Side-chain replacements in an antibody Fv against a MoaD/ThiS family protein

The target is a MoaD/ThiS family protein from Eubacteriales, possibly one domain of it: MEITVELKGYLARYAPPGARDGRFGLVIKSGTTVKDVLKQISLAEQYTGLLLINGQKGKKADRLQQGDVVTIFPLVAGG

The starting Fv, numbered sequentially along each chain: VH: QVQLQESGPGLVAPSQSLSITCTVSGFSLTSAYINWVRQPPGKGLEWLGMITPSGIPDYNSALKSRLSISKDNSKSQVFLKMNSLHTDDTARYYCARLSLTKRAYWGQGTTVTVSS VL: DIVLTQSPASLSASVGETVTITCRASGNVFDKFAWYQQKQGKSPQLLVYYADNLADGVPSRFSGSGSGTQYSLKINSLQPDDFGSYYCQHSLDTITFGGGTKLEIK

Backbone model:
Amino acid sequence: MEITVELKGYLARYAPPGARDGRFGLVIKSGTTVKDVLKQISLAEQYTGLLLINGQKGKKADRLQQGDVVTIFPLVAGG
Amino acid sequence: QVQLQESGPGLVAPSQSLSITCTVSGFSLTSAYINWVRQPPGKGLEWLGMITPSGIPDYNSALKSRLSISKDNSKSQVFLKMNSLHTDDTARYYCARLSLTKRAYWGQGTTVTVSS
Amino acid sequence: DIVLTQSPASLSASVGETVTITCRASGNVFDKFAWYQQKQGKSPQLLVYYADNLADGVPSRFSGSGSGTQYSLKINSLQPDDFGSYYCQHSLDTITFGGGTKLEIK
Repeated sequence: MEITVELKGYLARYAPPGARDGRFGLVIKSGTTVKDVLKQISLAEQYTGLLLINGQKGKKADRLQQGDVVTIFPLVAGG
Repeated sequence: QVQLQESGPGLVAPSQSLSITCTVSGFSLTSAYINWVRQPPGKGLEWLGMITPSGIPDYNSALKSRLSISKDNSKSQVFLKMNSLHTDDTARYYCARLSLTKRAYWGQGTTVTVSS
Repeated sequence: DIVLTQSPASLSASVGETVTITCRASGNVFDKFAWYQQKQGKSPQLLVYYADNLADGVPSRFSGSGSGTQYSLKINSLQPDDFGSYYCQHSLDTITFGGGTKLEIK
């Protein structure tokens, strides 16, 4: 299945080559969580703040579905 | 006990570079975010950038091409460099431990005047 | 980039009055929002964090409220020590300050 990942702020540096403003597609298997996606792109959890799935607050343990948009904000000045 | 103190050049000519050092005490730079904020005379606060505990900098997008933030954890120092100075860069420059928790810590600030 | 529009830019009020300062964000900042007080010649000091939590040592006459794109700072029973400038701030993905409100005591 395919999802869209949006990395905000300084997290855009973890996007693959060819990403546009930290936004890219990612192919995942059934049962993949946001936490698994973080590992796949080598983004340490300690750098992540607010997490949105389709514009709504989500959790790192949430399982992703076809067409989901995952937005990940950095921790800045107190999280 | 937590303290931050800025040290800068005072007066700098246009087109030159600004270097300011923030010396911290009472905490480790490996556990804190350090932010740089400036305030032109009689004007509001402008965020310049920050550096993470692990040493990743981030910058105000409007100023990013002129800014560099780095640190030396062993010396408890954070460094701000700004290139290609203009007279409108005249401001009081602060380093701060900003937090979305119950406390924030600011230095006293150091005034930098950009004048020929 | 999220822009903060703070109002009013200046305000005069008497001791004992209640005042409200507002801040509008151009997009949802998810309560990653703070208020600062700056007295003349001093560094800014944190008043409110996460939209509605008082920082250490801040009197209970201060309160923050709001969510999404609309946030307010309320100061009940103004004291002479409350005059100065007030700034809103978000920290969603970068940090931005509002333009400030200068509070003058009549």

All structures and outcomes here are computed predictions, with nothing measured in the lab.

1. Heavy-chain Ser99 grazes target Ala77 and Gly78, light-chain Phe30 rests on target Leu50, Leu52 and Lys57, and light-chain Ile95 has no steady contact. What do S99H, F30L and I95F do together? The variant ranks far lower than the start, with no reliable placement on the target. Larger side chains at 99 and 95 may crowd their surroundings, but no single replacement can be blamed.

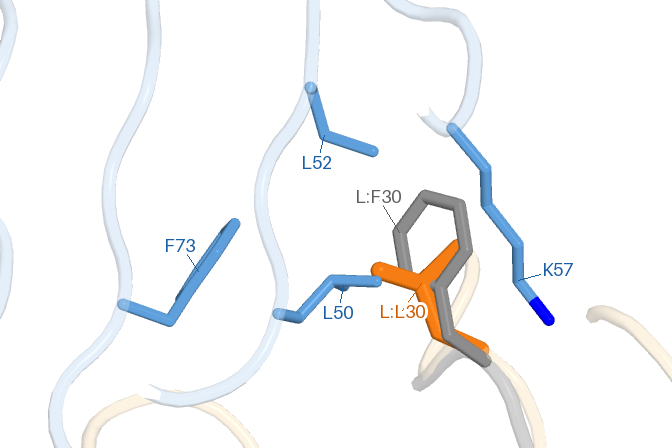
Light-chain F30L is overlaid on the earlier pose, with the old side chain gray, the new one orange, and target Leu50, Leu52, Lys57 and Phe73 blue. In every panel, a dashed line is a polar contact in that particular model; the description keeps to bonds found in a majority of the models.

2. Light-chain Lys32 brushes target Leu50 and Gly79. How does K32R fare? The ranking hardly moves, and the start remains the best design so far. Arg32 lies against target Leu50 but also near target Lys57, so repulsion between positive charges may offset the added packing.

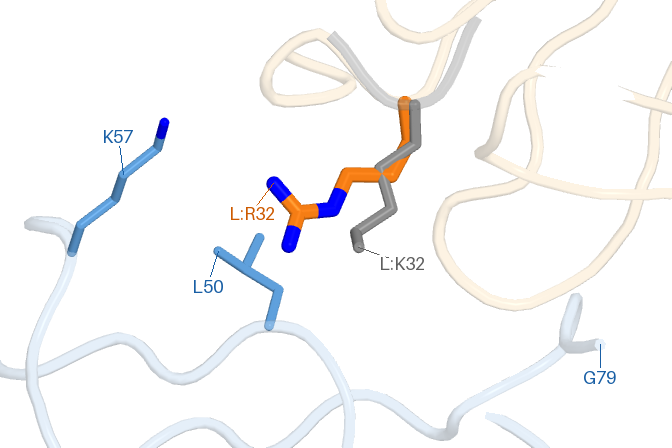
Light-chain K32R is shown with target Leu50, Lys57 and Gly79.

3. Heavy-chain Asp58 contacts target Tyr10, heavy-chain Leu98 skims target Ala77, and light-chain Phe30 covers target Leu50, Leu52 and Lys57. What comes of D58Y, L98M and F30W? The predicted effect is neutral, and none is kept. Tyr58 meets target Gly9 and Tyr10, Met98 stays marginal, and Trp30 holds both leucines but loses Lys57. Heavy-chain Met50 and light-chain Ile95 also gain contact with target Val76, yet the extra packing brings no evident benefit.

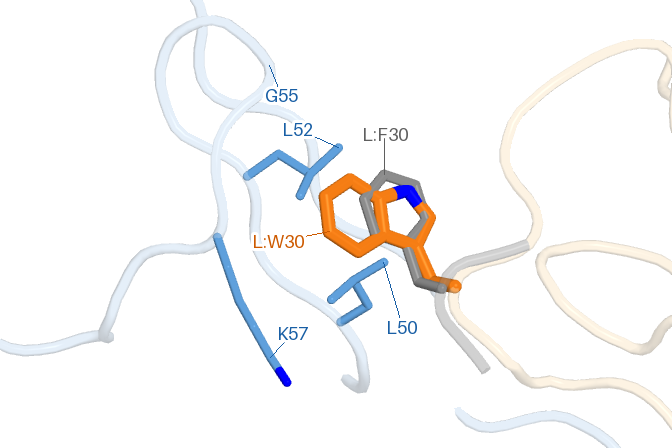
Light-chain F30W is shown with target Leu50, Leu52, Gly55 and Lys57.

4. Light-chain Ile95, in CDR-L3, makes no lasting contact with the target. What happens with I95M alone? By the model, this variant is much less likely to bind, and it finds no dependable position. Contacts do not explain this; perhaps the branched isoleucine supports the loop in a way that flexible methionine cannot.

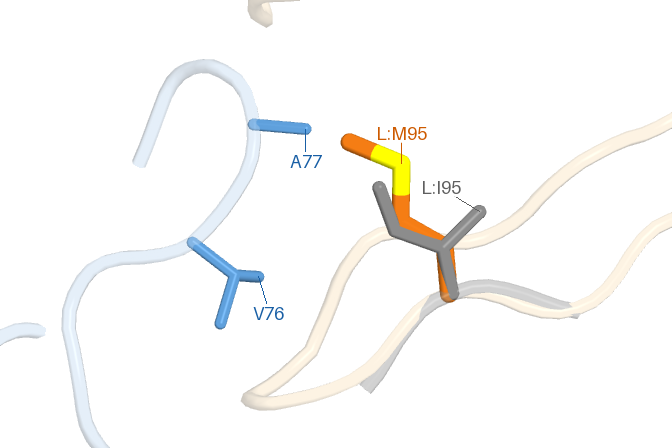
Light-chain I95M is overlaid on the earlier pose near target Val76 and Ala77.

5. Light-chain Tyr50, in CDR-L2, only just reaches target Gly79. What does Y50I do? It is predicted to diminish binding sharply, leaving the complex uncertain. So faint a contact hardly accounts for the drop, though the aromatic ring may brace neighboring antibody loops.

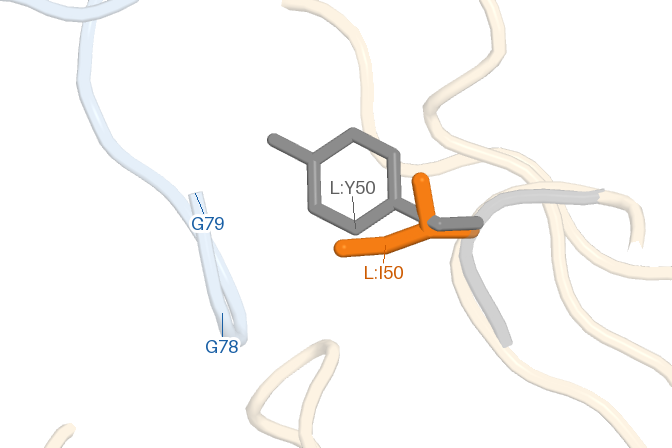
Light-chain Y50I is overlaid on the earlier pose near target Gly78 and Gly79.

6. Heavy-chain Tyr33 lies on target Leu75 and Val76, heavy-chain Leu100 meets target Gly79, and light-chain Lys32 grazes target Leu50 and Gly79. How do Y33K, L100N and K32Q fare? The predicted effect is strongly negative, and no convincing arrangement emerges. Trading a ring and a leucine for polar side chains plausibly removes nonpolar cover from the target's C-terminal tail.

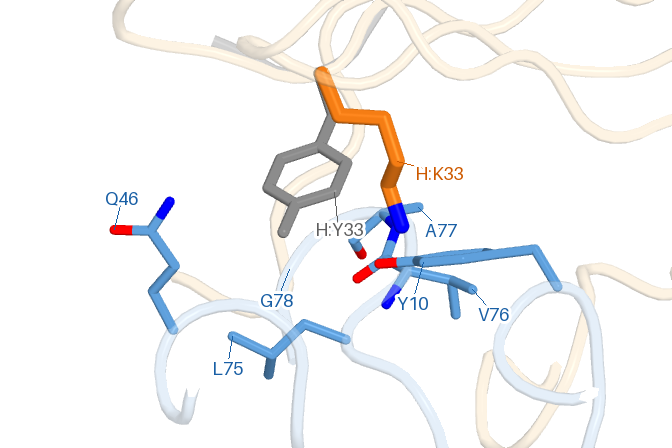
Heavy-chain Y33K is overlaid on the earlier pose near target Tyr10, Leu75 and Val76.

7. Heavy-chain Ser54 hydrogen-bonds to target Tyr47, heavy-chain Ile56 leans on target Tyr10 and Arg13, and light-chain Phe30 covers the target's Leu50 and Leu52. What follows from S54I, I56R and F30M? This variant ranks far lower and cannot be placed with confidence. Arg56 would bring a positive charge toward target Arg13, one possible cause among the three replacements.

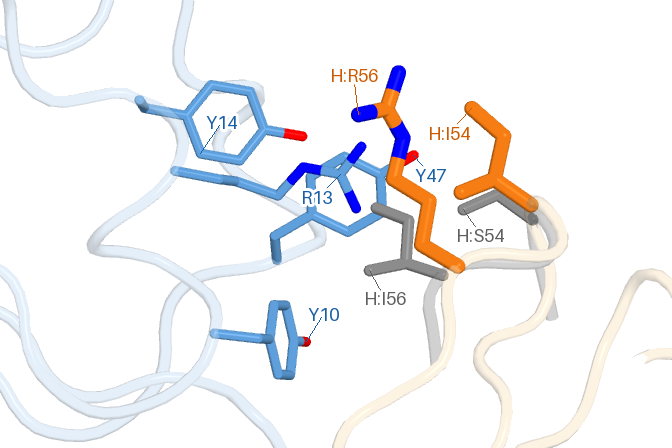
Heavy-chain S54I and I56R are overlaid on the earlier pose near target Tyr10, Arg13 and Tyr47.

8. Heavy-chain Tyr33 contacts target Leu75 and Val76, light-chain Lys32 brushes target Leu50 and Gly79, and light-chain Leu92 sits against target Phe73. What about Y33I, K32E and L92Y? Binding becomes far less likely, by the model, and the geometry is unresolved. Glutamate might suit nearby target Lys57, but losing the broad ring at 33 or adding bulk at 92 could outweigh that.

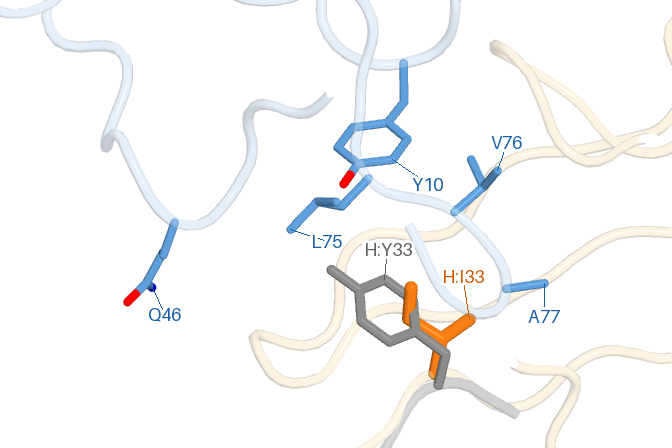
Heavy-chain Y33I is overlaid on the earlier pose near target Tyr10, Leu75 and Val76.

9. Heavy-chain Ser99 skims target Ala77 and Gly78, while light-chain Phe30 and Leu92 together cover target Leu50, Leu52 and Phe73. What do S99G, F30M and L92Q bring? They are predicted to diminish binding greatly, with no trustworthy pose. Glycine may loosen CDR-H3, and polar glutamine may be a poor partner for the target's Phe73 ring.

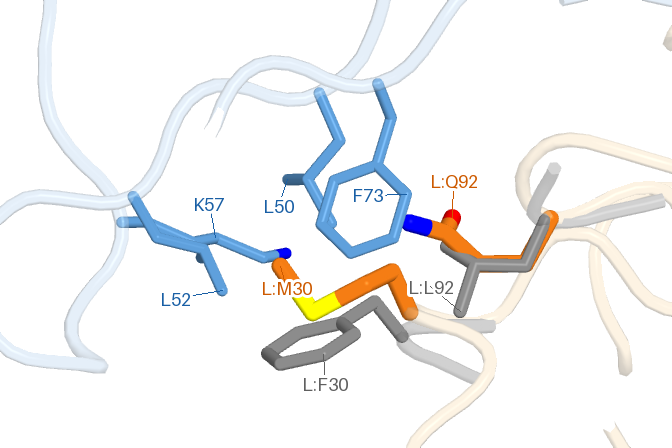
Light-chain F30M and L92Q are overlaid on the earlier pose near target Leu50, Leu52 and Phe73.

10. Heavy-chain Ile56 and Asp58 both touch target Tyr10, the former also reaching target Arg13, and heavy-chain Leu98 grazes target Ala77. Where do I56S, D58L and L98M leave the design? It ranks much lower and has no settled placement. Since L98M is tolerated in variant 3, suspicion falls on the CDR-H2 pair, where a small serine could leave target Tyr10 less covered.

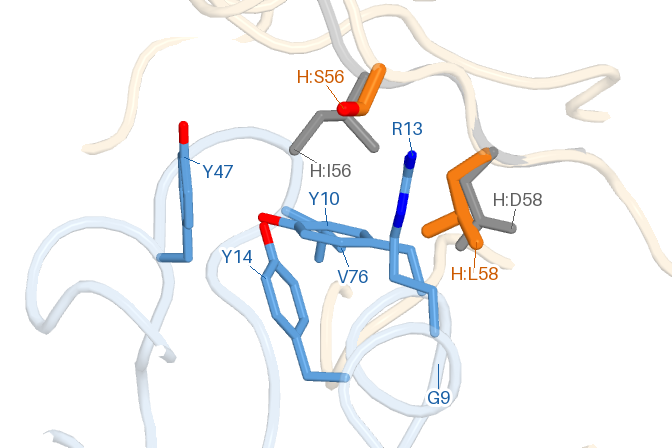
Heavy-chain I56S and D58L are overlaid on the earlier pose near target Gly9, Tyr10 and Arg13.

11. Heavy-chain Asp58, heavy-chain Leu100 and light-chain Leu92 contact target Tyr10, Gly79 and Phe73, respectively. What is the effect of D58P, L100V and L92Y? The predicted effect is heavily negative, and no reliable complex forms. Proline could distort the backbone, valine has less reach, and tyrosine needs more room, but this variant cannot separate these possibilities.

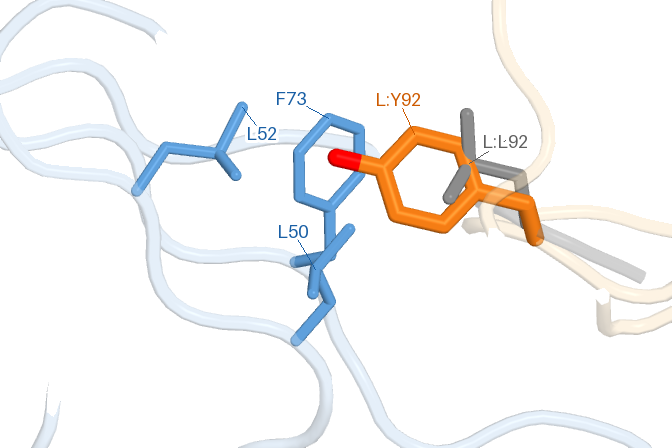
Light-chain L92Y is overlaid on the earlier pose near target Leu50, Leu52 and Phe73.

12. Heavy-chain Ile56 meets target Tyr10 and Arg13, light-chain Asp93 lies on target Phe73 and Pro74, and light-chain Thr94 brushes target Val76. How do I56W, D93W and T94L compare with the best design so far? They rank about level and are not carried forward. Both tryptophans keep the old contacts, with Trp56 adding target Tyr14 and Tyr47 and Trp93 adding target Lys8. Leu94 stays peripheral, and heavy-chain Asp58 gains a hydrogen bond to the backbone of target Tyr10. These sites seem to have room for large rings without needing them.

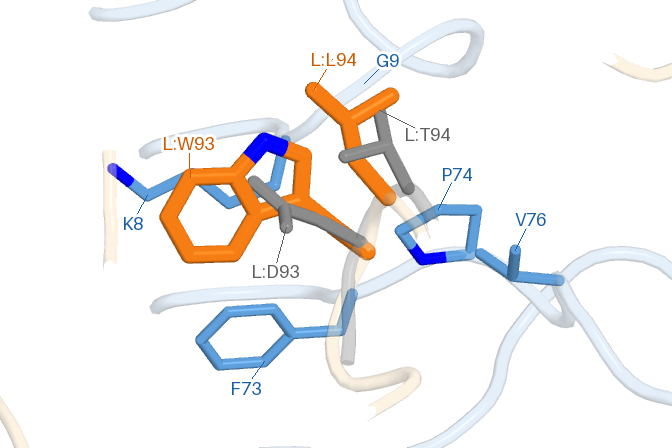
Light-chain D93W and T94L are shown with target Lys8, Phe73, Pro74 and Val76.

13. Heavy-chain Leu100, in CDR-H3, rests against the target's terminal Gly79. What does L100V do by itself? The model finds binding much less likely and offers no firm pose. Valine is shorter and branches next to the backbone, which may alter how the loop meets the tail. This replacement alone could account for variant 11.

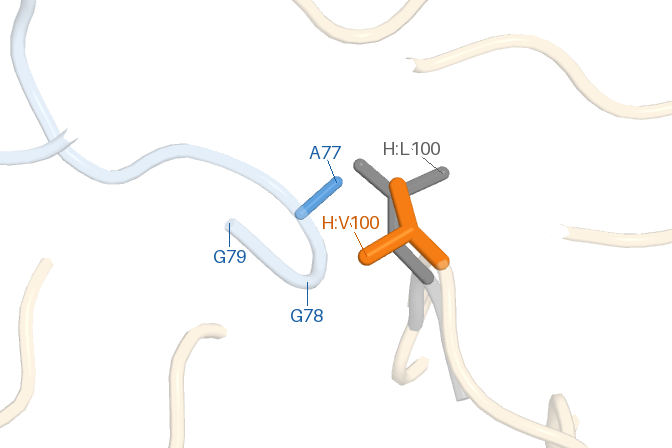
Heavy-chain L100V is overlaid on the earlier pose near target Ala77, Gly78 and Gly79.

14. Heavy-chain Ser54, in CDR-H2, touches target Tyr47 and hydrogen-bonds to it. How does S54Q fare? It is predicted to boost binding, and the variant becomes the best design so far. Gln54 lies against Tyr47 without the hydrogen bond, so that bond appears dispensable. The longer side chain may fit the ring better, although the contacts alone do not explain the gain.

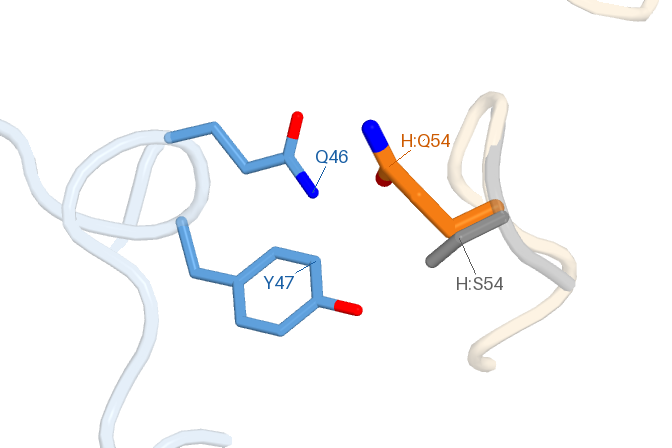
Heavy-chain S54Q is shown with target Gln46 and Tyr47.

15. With S54Q in place, heavy-chain Leu100 grazes target Ala77 and Gly78, light-chain Phe30 covers target Leu50 and Leu52, and light-chain Leu92 meets target Phe73. What results from L100F, F30A and L92P? The variant ranks far lower than the best design so far, and its placement is uncertain. Alanine probably uncovers the target's leucines and proline may bend CDR-L3, though the new ring at 100 could also contribute.

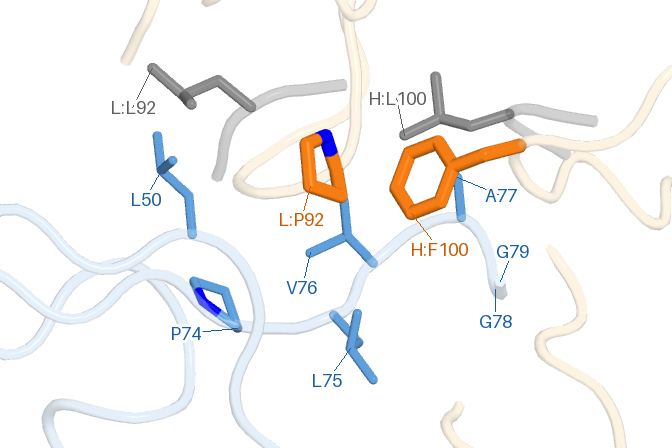
Light-chain L92P and heavy-chain L100F are overlaid on the earlier pose near target Leu50 and Pro74 through Gly79.

16. Heavy-chain Pro57 skims target Tyr10 and Arg13, heavy-chain Leu100 brushes target Ala77 and Gly78, and light-chain Lys32 just reaches target Leu50. What do P57T, L100R and K32R do? The predicted effect is positive, and all three join S54Q in the best design so far. The Thr57 backbone hydrogen-bonds to target Arg13, and Arg100 pairs backbone to backbone with target Gly78. Arg32 lies on target Leu50, again near the like-charged Lys57. Light-chain Phe30 regains that lysine, while heavy-chain Ile56 loses target Arg13. Because both new bonds use the antibody's backbone, loop shape may matter more than added charge. K32R alone is neutral in variant 2, which points tentatively to the heavy-chain pair.

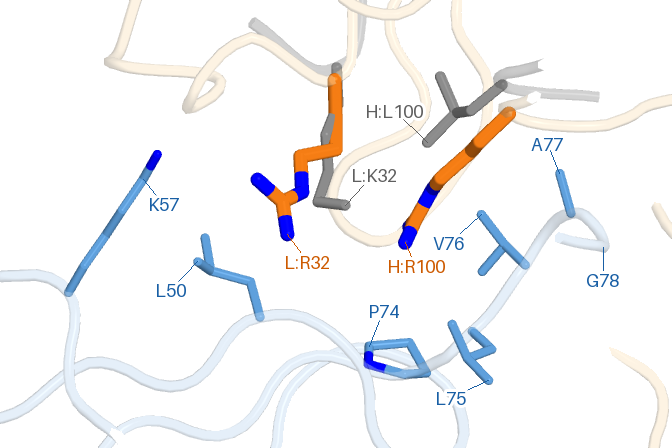
Heavy-chain L100R and light-chain K32R are shown with target Leu50, Lys57 and Pro74 through Gly78.

17. Light-chain Phe30 spans target Leu50, Leu52 and Lys57, while light-chain Ser91 and Thr94 lightly touch target Val76. What happens with F30L, S91R and T94S? This variant ranks lower and is set aside. Leu30 keeps target Leu50 and reaches Phe73 but gives up Leu52 and Lys57. Arg91 contacts target Ala77, and Ser94 stays marginal. Losing the ring's broad coverage is a plausible cause, though it is not isolated.

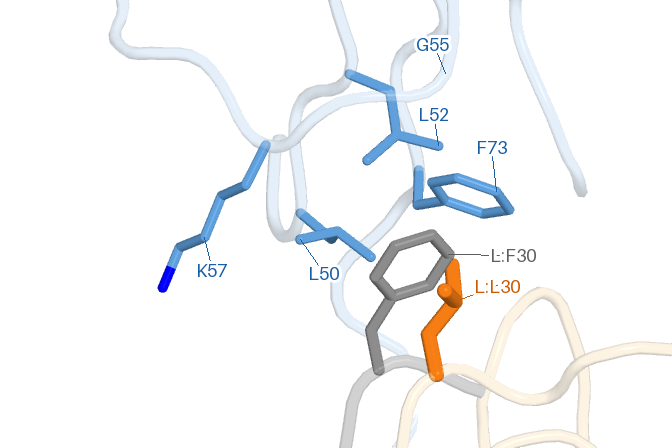
Light-chain F30L is shown with target Leu50, Leu52, Lys57 and Phe73.

The best design overall is variant 16, carrying heavy-chain S54Q, P57T and L100R with light-chain K32R. It ranks far higher than the start, and its predicted interface is moderately confident.

Its sequence is: VH: QVQLQESGPGLVAPSQSLSITCTVSGFSLTSAYINWVRQPPGKGLEWLGMITPQGITDYNSALKSRLSISKDNSKSQVFLKMNSLHTDDTARYYCARLSRTKRAYWGQGTTVTVSS VL: DIVLTQSPASLSASVGETVTITCRASGNVFDRFAWYQQKQGKSPQLLVYYADNLADGVPSRFSGSGSGTQYSLKINSLQPDDFGSYYCQHSLDTITFGGGTKLEIK

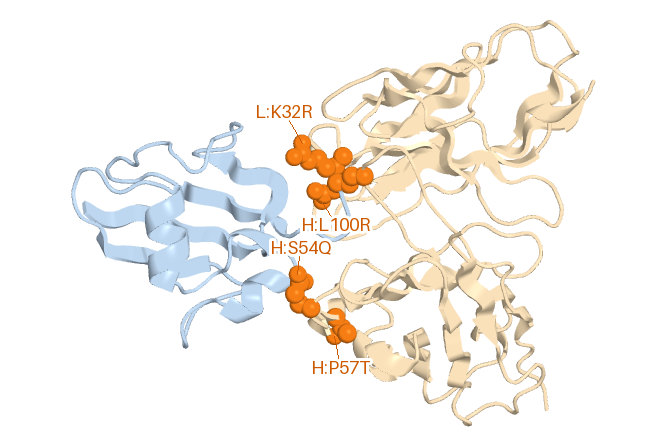
The whole final complex shows the target in pale blue, the antibody in pale orange, and side chains that differ from the start as orange spheres.

The predictions favor a binder that holds three parts of this target. Along the tail, from target Leu75 to Gly79, they favor an aromatic heavy-chain Tyr33 and a CDR-H3 that hydrogen-bonds to the backbone of target Gly78. In the final design those bonds come from heavy-chain Leu98, Ser99 and Arg100, with the long arginine suiting a position where valine does not.

Around target Tyr10, Arg13 and Tyr47, they favor glutamine at heavy-chain 54, a sizable nonpolar residue at 56 and a backbone hydrogen bond from 57, with heavy-chain Met50, Thr52 and Asp58 surrounding Tyr10. Over the strands bearing target Leu50, Leu52 and Phe73, they favor an aromatic ring at light-chain 30 and leucine at light-chain 92. Apart from Gln54, these preferences rest on combined replacements and modelled contacts.

The clearest replacements to avoid are heavy-chain L100V, light-chain I95M and light-chain Y50I. Each alone is predicted to diminish binding greatly, even though the last two sites scarcely meet the target. Enlarging side chains merely to add contacts brings no predicted gain.